Side-chain requirements of a minibinder for a Bacillales thymidine kinase

This site on thymidine kinase from Bacillales posed a mixed chemical problem. Leucines and a phenylalanine lay among charged and polar side chains, across a loop and its neighbouring helices. A binder must cover such hydrophobic surface without stranding the polar groups beside it, which need either water or a hydrogen-bonding partner. All structures and binding outcomes described here were computed predictions, not experimental measurements.

The target sequence was: MPTLKAKLVLNVGGMFASKSTALIAQGKRHLLAGHKVLFIKPDIDNRYSDEEIATHDGQKVLSTKISSDCLLNKAEHDSMLDADVILIDEVQFFDKSIVRLLKFLLGSGKVIYCSGLDMDYKGEPFDVTMYLMGIADEVNKLKAVCSDCGDDSYVTVKTSGSNNRVEIGSKDMYQPVCRSCYKKYQEVGQ

The starting binder, of 63 residues, was: GKEEEFRKYFKSDEEFDEFLEWLEERRGSDEPLDELEDSLIFYLADMFFEDVYGESMEKLGRI

Co-folded model of the target and the binder:
């Protein structure tokens, strides 16, 4: 069986930029090619309902959760080495150790796809995502549609306008906006 | 076993014992080194060196 060449492909963008859709599509193409694929997401707060990578339009795939510090147990390590293709969602939630994991997997000959947020709602880049953009073989910067004007989005903003302690974080508290429309949220969100 | 094999990548027995303690604190004792693949042991050792020294095994000249 021919060996795939190791590479790292990164999908980045805001919350509504269809990053998980792109990731799922990348994995499904490899399944059609007869490759073994493993979908991964960070294990944040050990939430049982988050065993899937899901899209806004309801697509879902089963995923394996790993610790955000990338401390692997034997089963996780062995599953990664058995896979031909590894797909990692929500990379902004890993700490810097994700870089070591990716270098280890690339050195093991894996084809890797990652998806993650480029910026937070204040327009500040996530450090992990910035670093991965620098080391990836390919970067796909995906855009959503500005909710205010319909242009390509720049950032995802909070619509609640509150910085208070909020236990309920959901997608209806956020919307994509272009760079021009973002100005009004900066003035209000001070 | 694996402990004897991997000691050579550490500057001293004291450093290797620190690695074993580091592992036990973070992973517990359920997965002893002798049961792990070499690639996982190297991966974990790299984590240890980065945690303690801020550098990889390769940059520290251990491999």
């Amino acid at each position: 069986m021919p060996t795939l060449k190791a590479k790292l492909v990164l999908n980045v963008g805001g919350m509504f930029a269809s990053k998980s859709t792109a990731l799922i599509a990348q994995g499904k193409r490899h399944l059609l090619a007869g490759h073994k694929v493993l979908f991964i997401k960070p294990d944040i707060d050990n939430r049982y309902s988050d065993e899937e990578i899901a899209t806004h339009d309801g697509q879902k795939v089963l995923s394996t959760k790993i610790s955000s510090d990338c401390l692997l147990n034997k089963a996780e390590h062995d599953s990664m080495l058995d896979a031909d293709v590894i797909l990692i969602d929500e990379v902004q939630f890993f700490d810097k150790s994700i870089v070591r994991l990716l270098k280890f997997l690339l050195g093991s000959g894996k084809v890797i796809y990652c998806s993650g947020l480029d910026m937070d709602y204040k327009g500040e880049p996530f450090d992990v995502t910035m670093y991965l953009m620098g080391i990836a073989d390919e970067v796909n910067k995906l855009k959503a549609v500005c909710s205010d004007c319909g242009d390509d989005s720049y950032v995802t903003v909070k619509t609640s306008g509150s910085n208070n302690r909020v236990e309920i974080g959901s997608k209806d508290m956020y919307q994509p906006v272009c760079r021009s429309c973002y100005k009004k949220y900066q003035e209000v969100g001070q | 076993g694996k402990e004897e094999e991997f000691r050579k990548y550490f500057k001293s027995d004291e450093e290797f014992d620190e690695f074993l303690e580091w592992l036990e604190e973070r992973r517990g004792s359920d997965e002893p080194l002798d049961e792990l693949e070499d690639s996982l042991i190297f991966y974990l050792a790299d984590m240890f060196f980065e945690d303690v020294y801020g550098e990889s095994m390769e940059k520290l000249g251990r491999i």

In the starting model, binder helix 3 presented S39, L40, Y43, M47 and E50 to the target. R27 of helix 2 and the loop residues E31, L36 and E37 completed the interface. Each mutant was made from the working design, the best found up to that point. All mutations were in the binder, and all residues numbered 69 or above belong to the target.

1. R27→A, in helix 2, reduced predicted binding. The arginine had rested against target L71 and hydrogen-bonded to the backbone of L72, whereas alanine only grazed L71. Binder E31 also lost its hydrogen bond to the K74 backbone. New salt bridges elsewhere evidently did not compensate, which suggested that reach mattered at position 27.

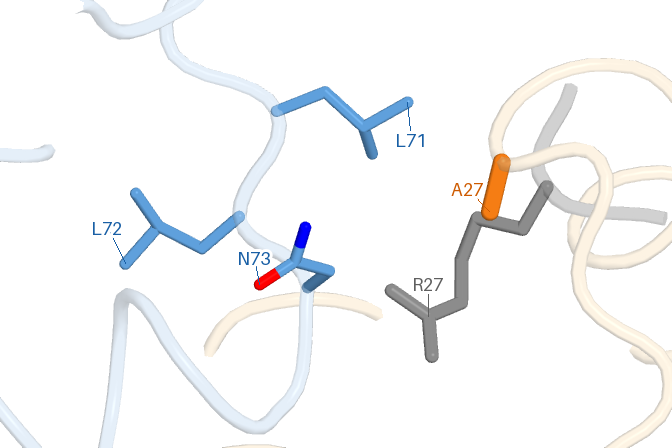
R27→A beside target L71, L72 and N73, with the old side chain in gray, the new one in orange and target residues in blue. These views use one predicted model apiece and draw its polar contacts as dashes; the text follows the consensus of the predictions, so the two can differ.

2. The mutant E31→L/S39→E/E50→Y ranked far worse. It could not be placed reliably on the target. The original side chains had supplied hydrogen bonds to the K74 backbone and to H77, and a salt bridge to R100, respectively, but the loss could not be assigned to any one mutation.

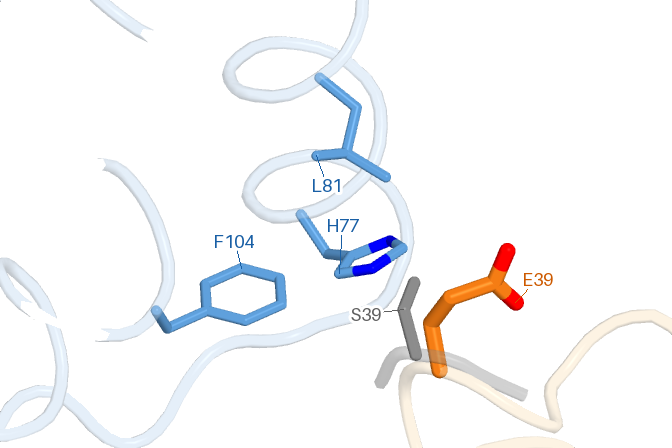
S39→E, overlaid on the earlier pose, with target H77, L81 and F104.

3. The predicted effect of E37→P, in the loop before helix 3, was positive. Glutamate had touched target H77, while proline lay against both H77 and K74, although binder L36 gave up its own contact with K74. The ring plausibly offered a compact nonpolar surface and stiffened the approach to the helix. This mutant became the working design.

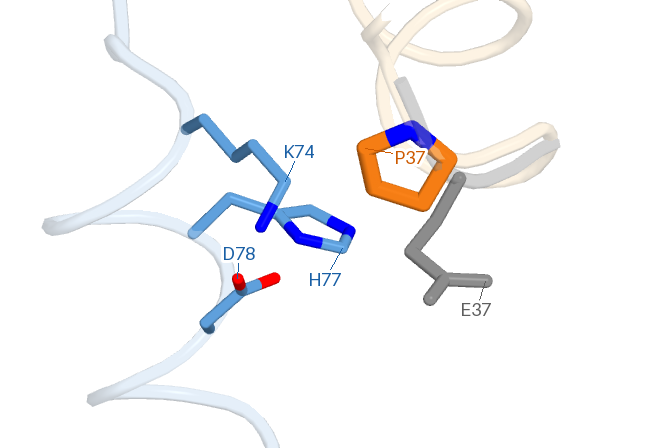
E37→P with target K74, H77 and D78.

4. P37→H/S39→A/F42→H was greatly inferior by the score. The binder shifted, and residue 37 exchanged target K74 for L81 while still touching H77. Alanine at 39 kept contact with F104 but could not hydrogen-bond to H77, and binder L40 lost both its K74 contact and its backbone hydrogen bond to H77. Position 42 had no stable partner before or after. Disruption around H77 was a likely cause, though no mutation was isolated.

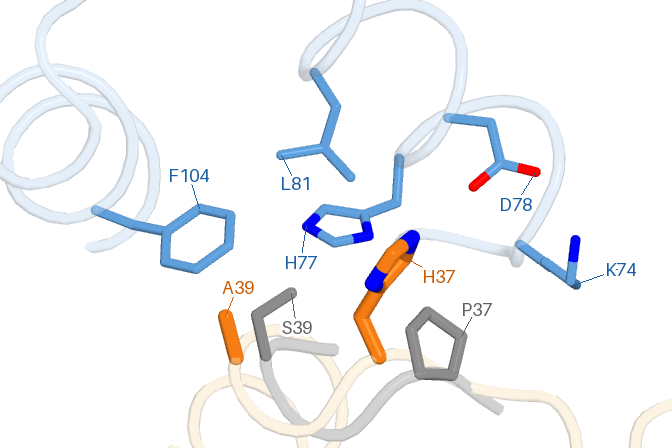
P37→H/S39→A with target K74, H77, D78, L81 and F104.

5. R26→K, in helix 2, left predicted binding essentially unchanged. Arginine had brushed target L71, and lysine, with the same charge, brushed D69 and L71. Binder E31 lost its contacts with N73 and K74 at no evident cost. The mutation was not retained.

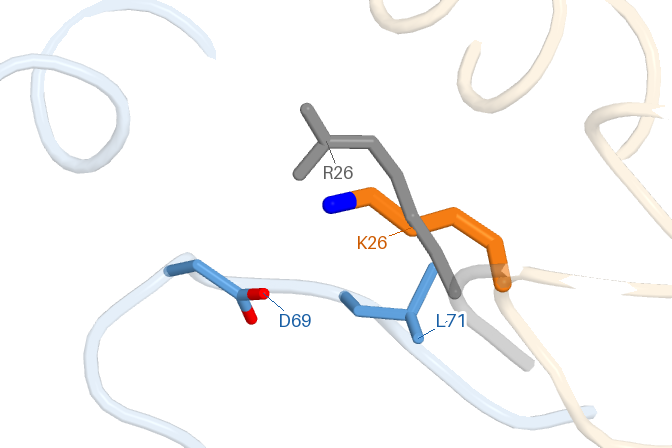
R26→K with target D69 and L71.

6. The predicted effect of D51→S, in helix 3, was neutral. Neither side chain engaged the target steadily. Elsewhere, binder R26 met L71 and M47 met S97, while S39 left F104. The working design stayed as it was.

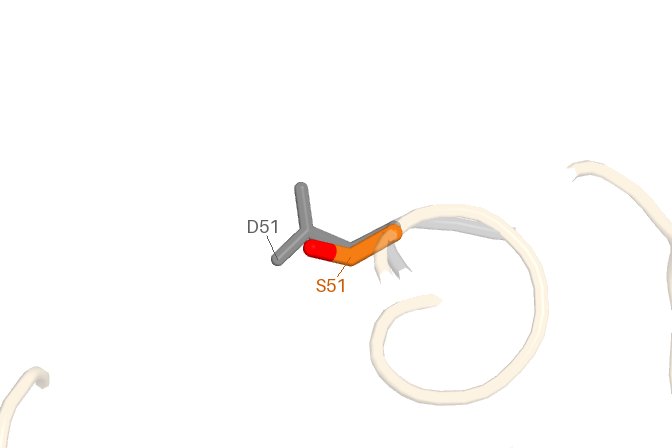
D51→S, with no target residue near enough to be drawn.

7. R27→L/M47→K/K59→E ranked about level with the working design and was not adopted. Leucine at 27 preserved the contact with target L71 and added N73. Lysine at 47 still lay along C70 and L71, but left the like-charged R100 and hydrogen-bonded to S97 and the D69 backbone. Position 59 remained outside the interface, and binder E31 again disengaged. The mutations may each have been tolerated, or their effects may have cancelled.

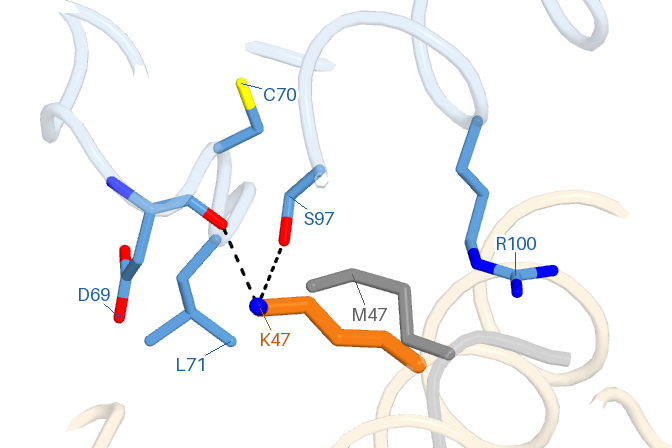
M47→K with target D69, C70, L71, S97 and R100.

8. With E31→M/L44→Q/D46→F, predicted binding was reduced. Methionine still touched target K74 but lost N73 and the hydrogen bond to the K74 backbone. Glutamine brought a polar side chain against the hydrophobic L71. Phenylalanine stayed beside R100 but could not reproduce the salt bridge that D46 made in the working design. Any of these changes could have contributed.

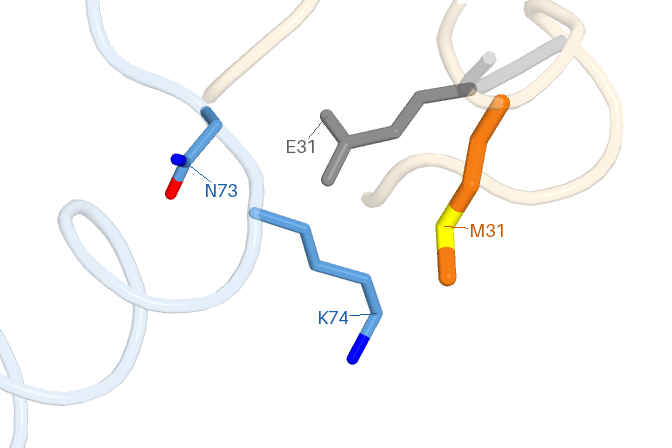
E31→M with target N73 and K74.

9. W22→V, in helix 2, ranked worse. Tryptophan had made only a glancing contact with target L71, and valine made no lasting one. So small a change hardly explained the result, and the large ring may also have supported the binder's own fold.

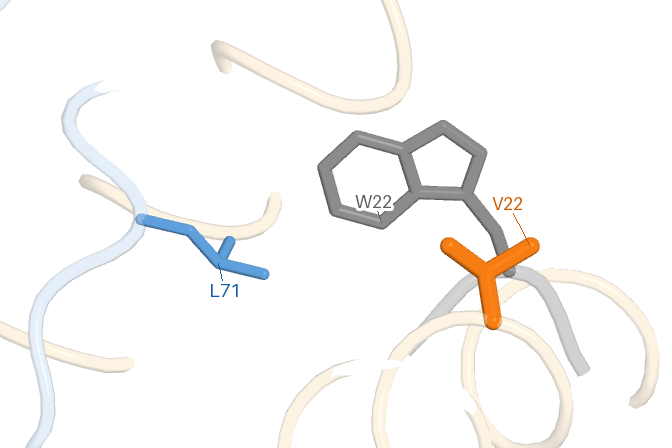
W22→V with target L71.

10. S39→L/F42→K/Y43→D, all in helix 3, had a strongly negative predicted effect. No dependable binding geometry emerged. Y43 had contacted target L72, R100, L101 and F104 and hydrogen-bonded to the C70 backbone, and a short, charged aspartate would be expected to suit that largely hydrophobic patch poorly. However, leucine at 39 also removed the hydroxyl available to H77, and the charge at 42 changed, so the cause remained unresolved.

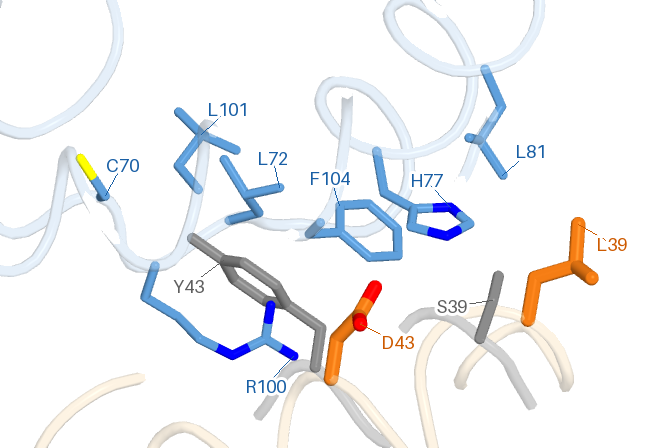
Y43→D/S39→L, overlaid on the earlier pose, with target C70, L72, H77, L81, R100, L101 and F104.

11. Predicted binding was about the same after E35→D, which was not kept. Both acidic loop residues merely skirted target K74. Binder R26 gained a salt bridge to D69, while E31 once more lost N73 and K74.

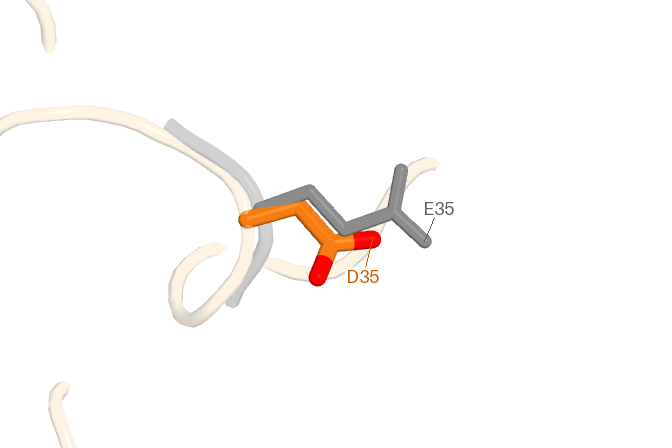
E35→D, with no target residue close enough to appear.

12. E31→S/P37→L/F42→L was far inferior by the score. Its position on the target was too uncertain for new contacts to be read. Two loop residues that had lain against target K74 were replaced together, so a disturbed loop was a reasonable inference, although a contribution from position 42 could not be excluded.

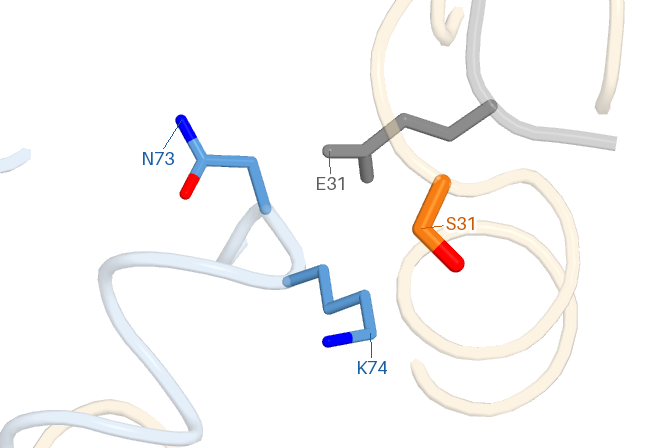
E31→S, overlaid on the earlier pose, with target N73 and K74.

13. The single mutation E31→N reduced predicted binding. The shorter, neutral asparagine kept neither the contacts with target N73 and K74 nor the hydrogen bond to the K74 backbone. Mutants 5, 7 and 11 had lost the same interactions without penalty, so the contacts alone were an insufficient explanation. Those mutants retained the glutamate, whose negative charge near K74 may have mattered.

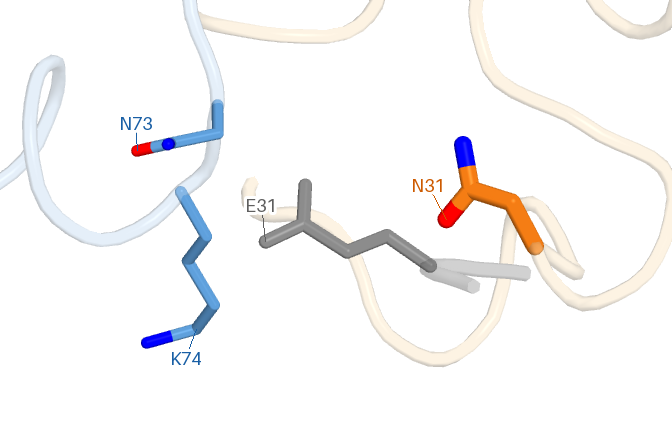
E31→N with target N73 and K74.

14. S39→N/Y43→F/L44→G ranked much worse. The modelled complex was unreliable. Phenylalanine kept the aromatic ring but lacked the hydroxyl for bonding to the target C70 backbone, asparagine altered the partner of H77, and glycine probably destabilised helix 3. These effects could not be separated.

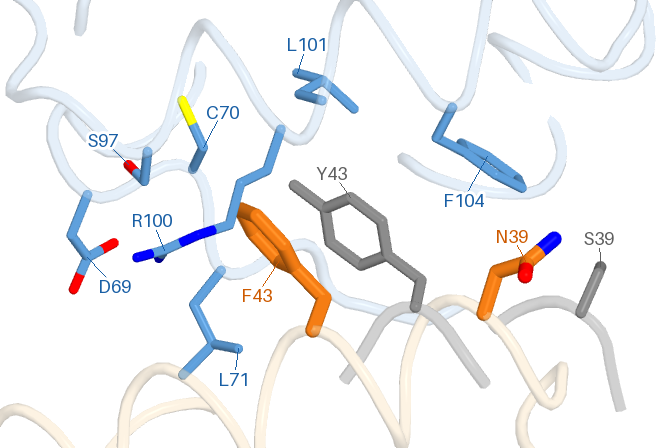
Y43→F/S39→N with target D69, C70, L71, S97, R100, L101 and F104.

15. L40→F, in helix 3, greatly reduced predicted binding. Leucine had fitted against target K74 and H77, with its backbone hydrogen-bonded to H77, whereas the mutant found no well-defined placement. Since phenylalanine is also hydrophobic, the likely difficulty was its size or shape.

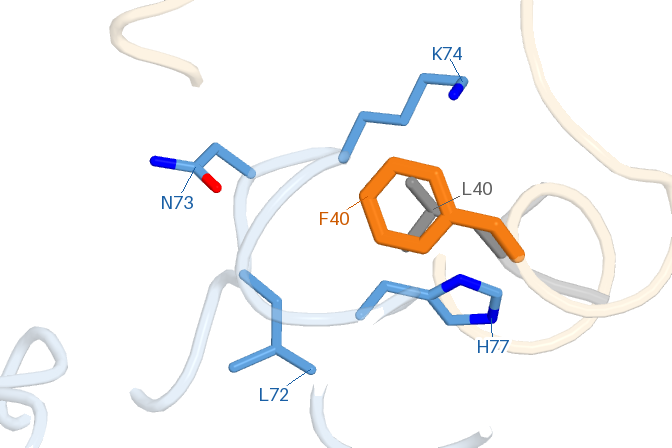
L40→F with target L72, N73, K74 and H77.

16. The predicted effect of L44→I was negative. Leucine had lightly touched target L71 and L72, and isoleucine sat more firmly against L71, so the contacts did not account for the outcome. Branching at the β-carbon may have suited helix 3 or its internal packing less well.

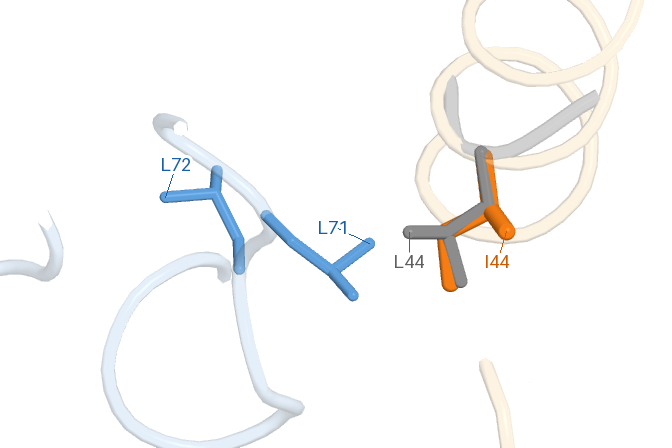
L44→I with target L71 and L72.

17. L40→R ranked far worse. The leucine's fit against target K74 and H77 gave way to no credible bound arrangement. A long, positive side chain near K74 could have caused both crowding and repulsion. Together with mutant 15, this pointed to a position with little room for larger residues.

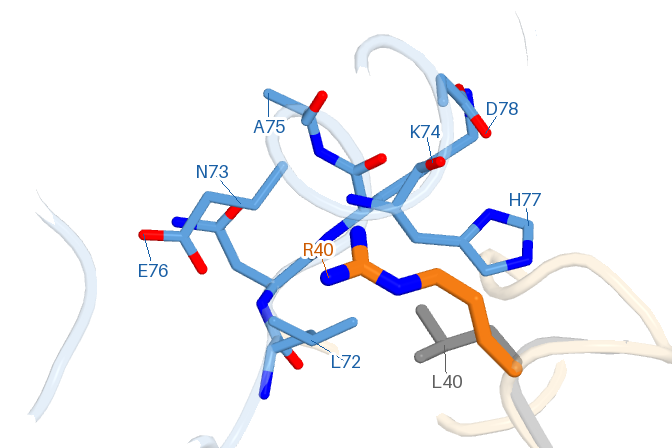
L40→R, overlaid on the earlier pose, with target residues L72 to D78.

18. D34→E/E50→Y/D51→S was superior by the score and became the working design. E50 had by then only touched target R100, without its original salt bridge, whereas tyrosine covered both R100 and S97. Positions 34 and 51 made no stable contact, and binder Y43 left R100. The other rearrangements matched those seen with D51→S alone, which had been neutral. An aromatic ring against arginine was therefore a plausible source of the gain, but E50→Y was never tested alone and had also been present in the much poorer mutant 2.

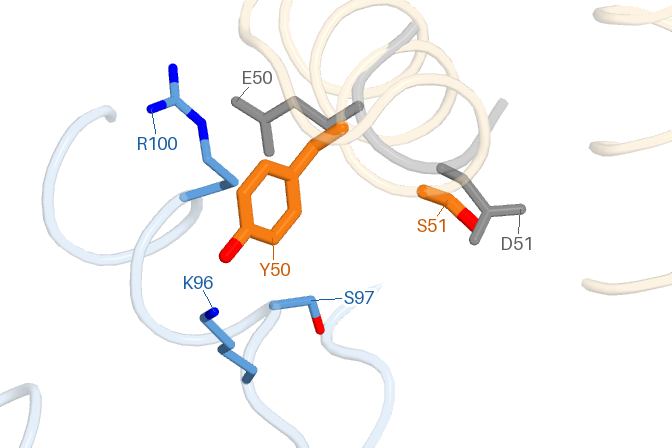
E50→Y/D51→S with target K96, S97 and R100.

The best design overall was mutant 18, which carried D34→E/E37→P/E50→Y/D51→S relative to the start. It ranked better than the starting binder, and its interface was predicted with confidence.

Its sequence was: GKEEEFRKYFKSDEEFDEFLEWLEERRGSDEPLEELPDSLIFYLADMFFYSVYGESMEKLGRI

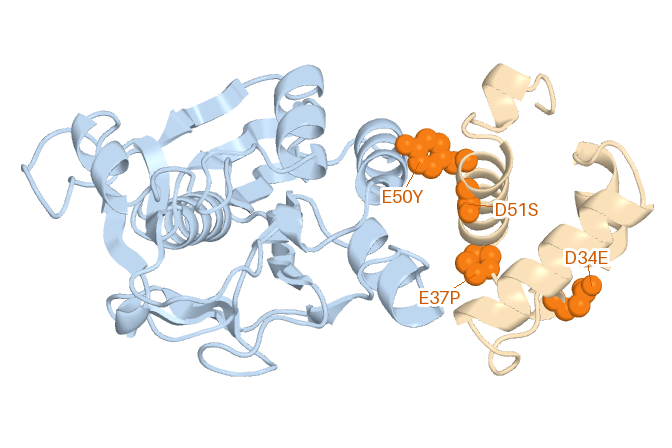
The whole final complex, with the target in pale blue, the binder in pale orange and side chains that differ from the start as orange spheres.

Taken together, the predictions favored an interface carried by binder helix 3. The clearest preference was for leucine at 40, against target K74 and H77, accompanied by proline at 37 in the preceding loop. Serine at 39 offered a small hydrogen-bonding partner to H77, and tyrosine at 43 covered L72, L101 and F104 while bonding to the C70 backbone, although both were varied only in combinations. Around target L71, the favored binder residues were tryptophan at 22, leucine at 44 and a side chain longer than alanine at 27. Glutamate was preferred at 31, near K74. Target R100 was met by an acid at 46, methionine at 47 and tyrosine at 50, whose separate contributions were not established.

Binder positions 26, 35 and 51 accepted the modest substitutions tried. The predictions argued against a bulky aromatic or positive residue at 40, β-branching at 44, shortening the side chains at 22, 27 or 31, and replacing several of the partners of target C70, K74 and H77 at once.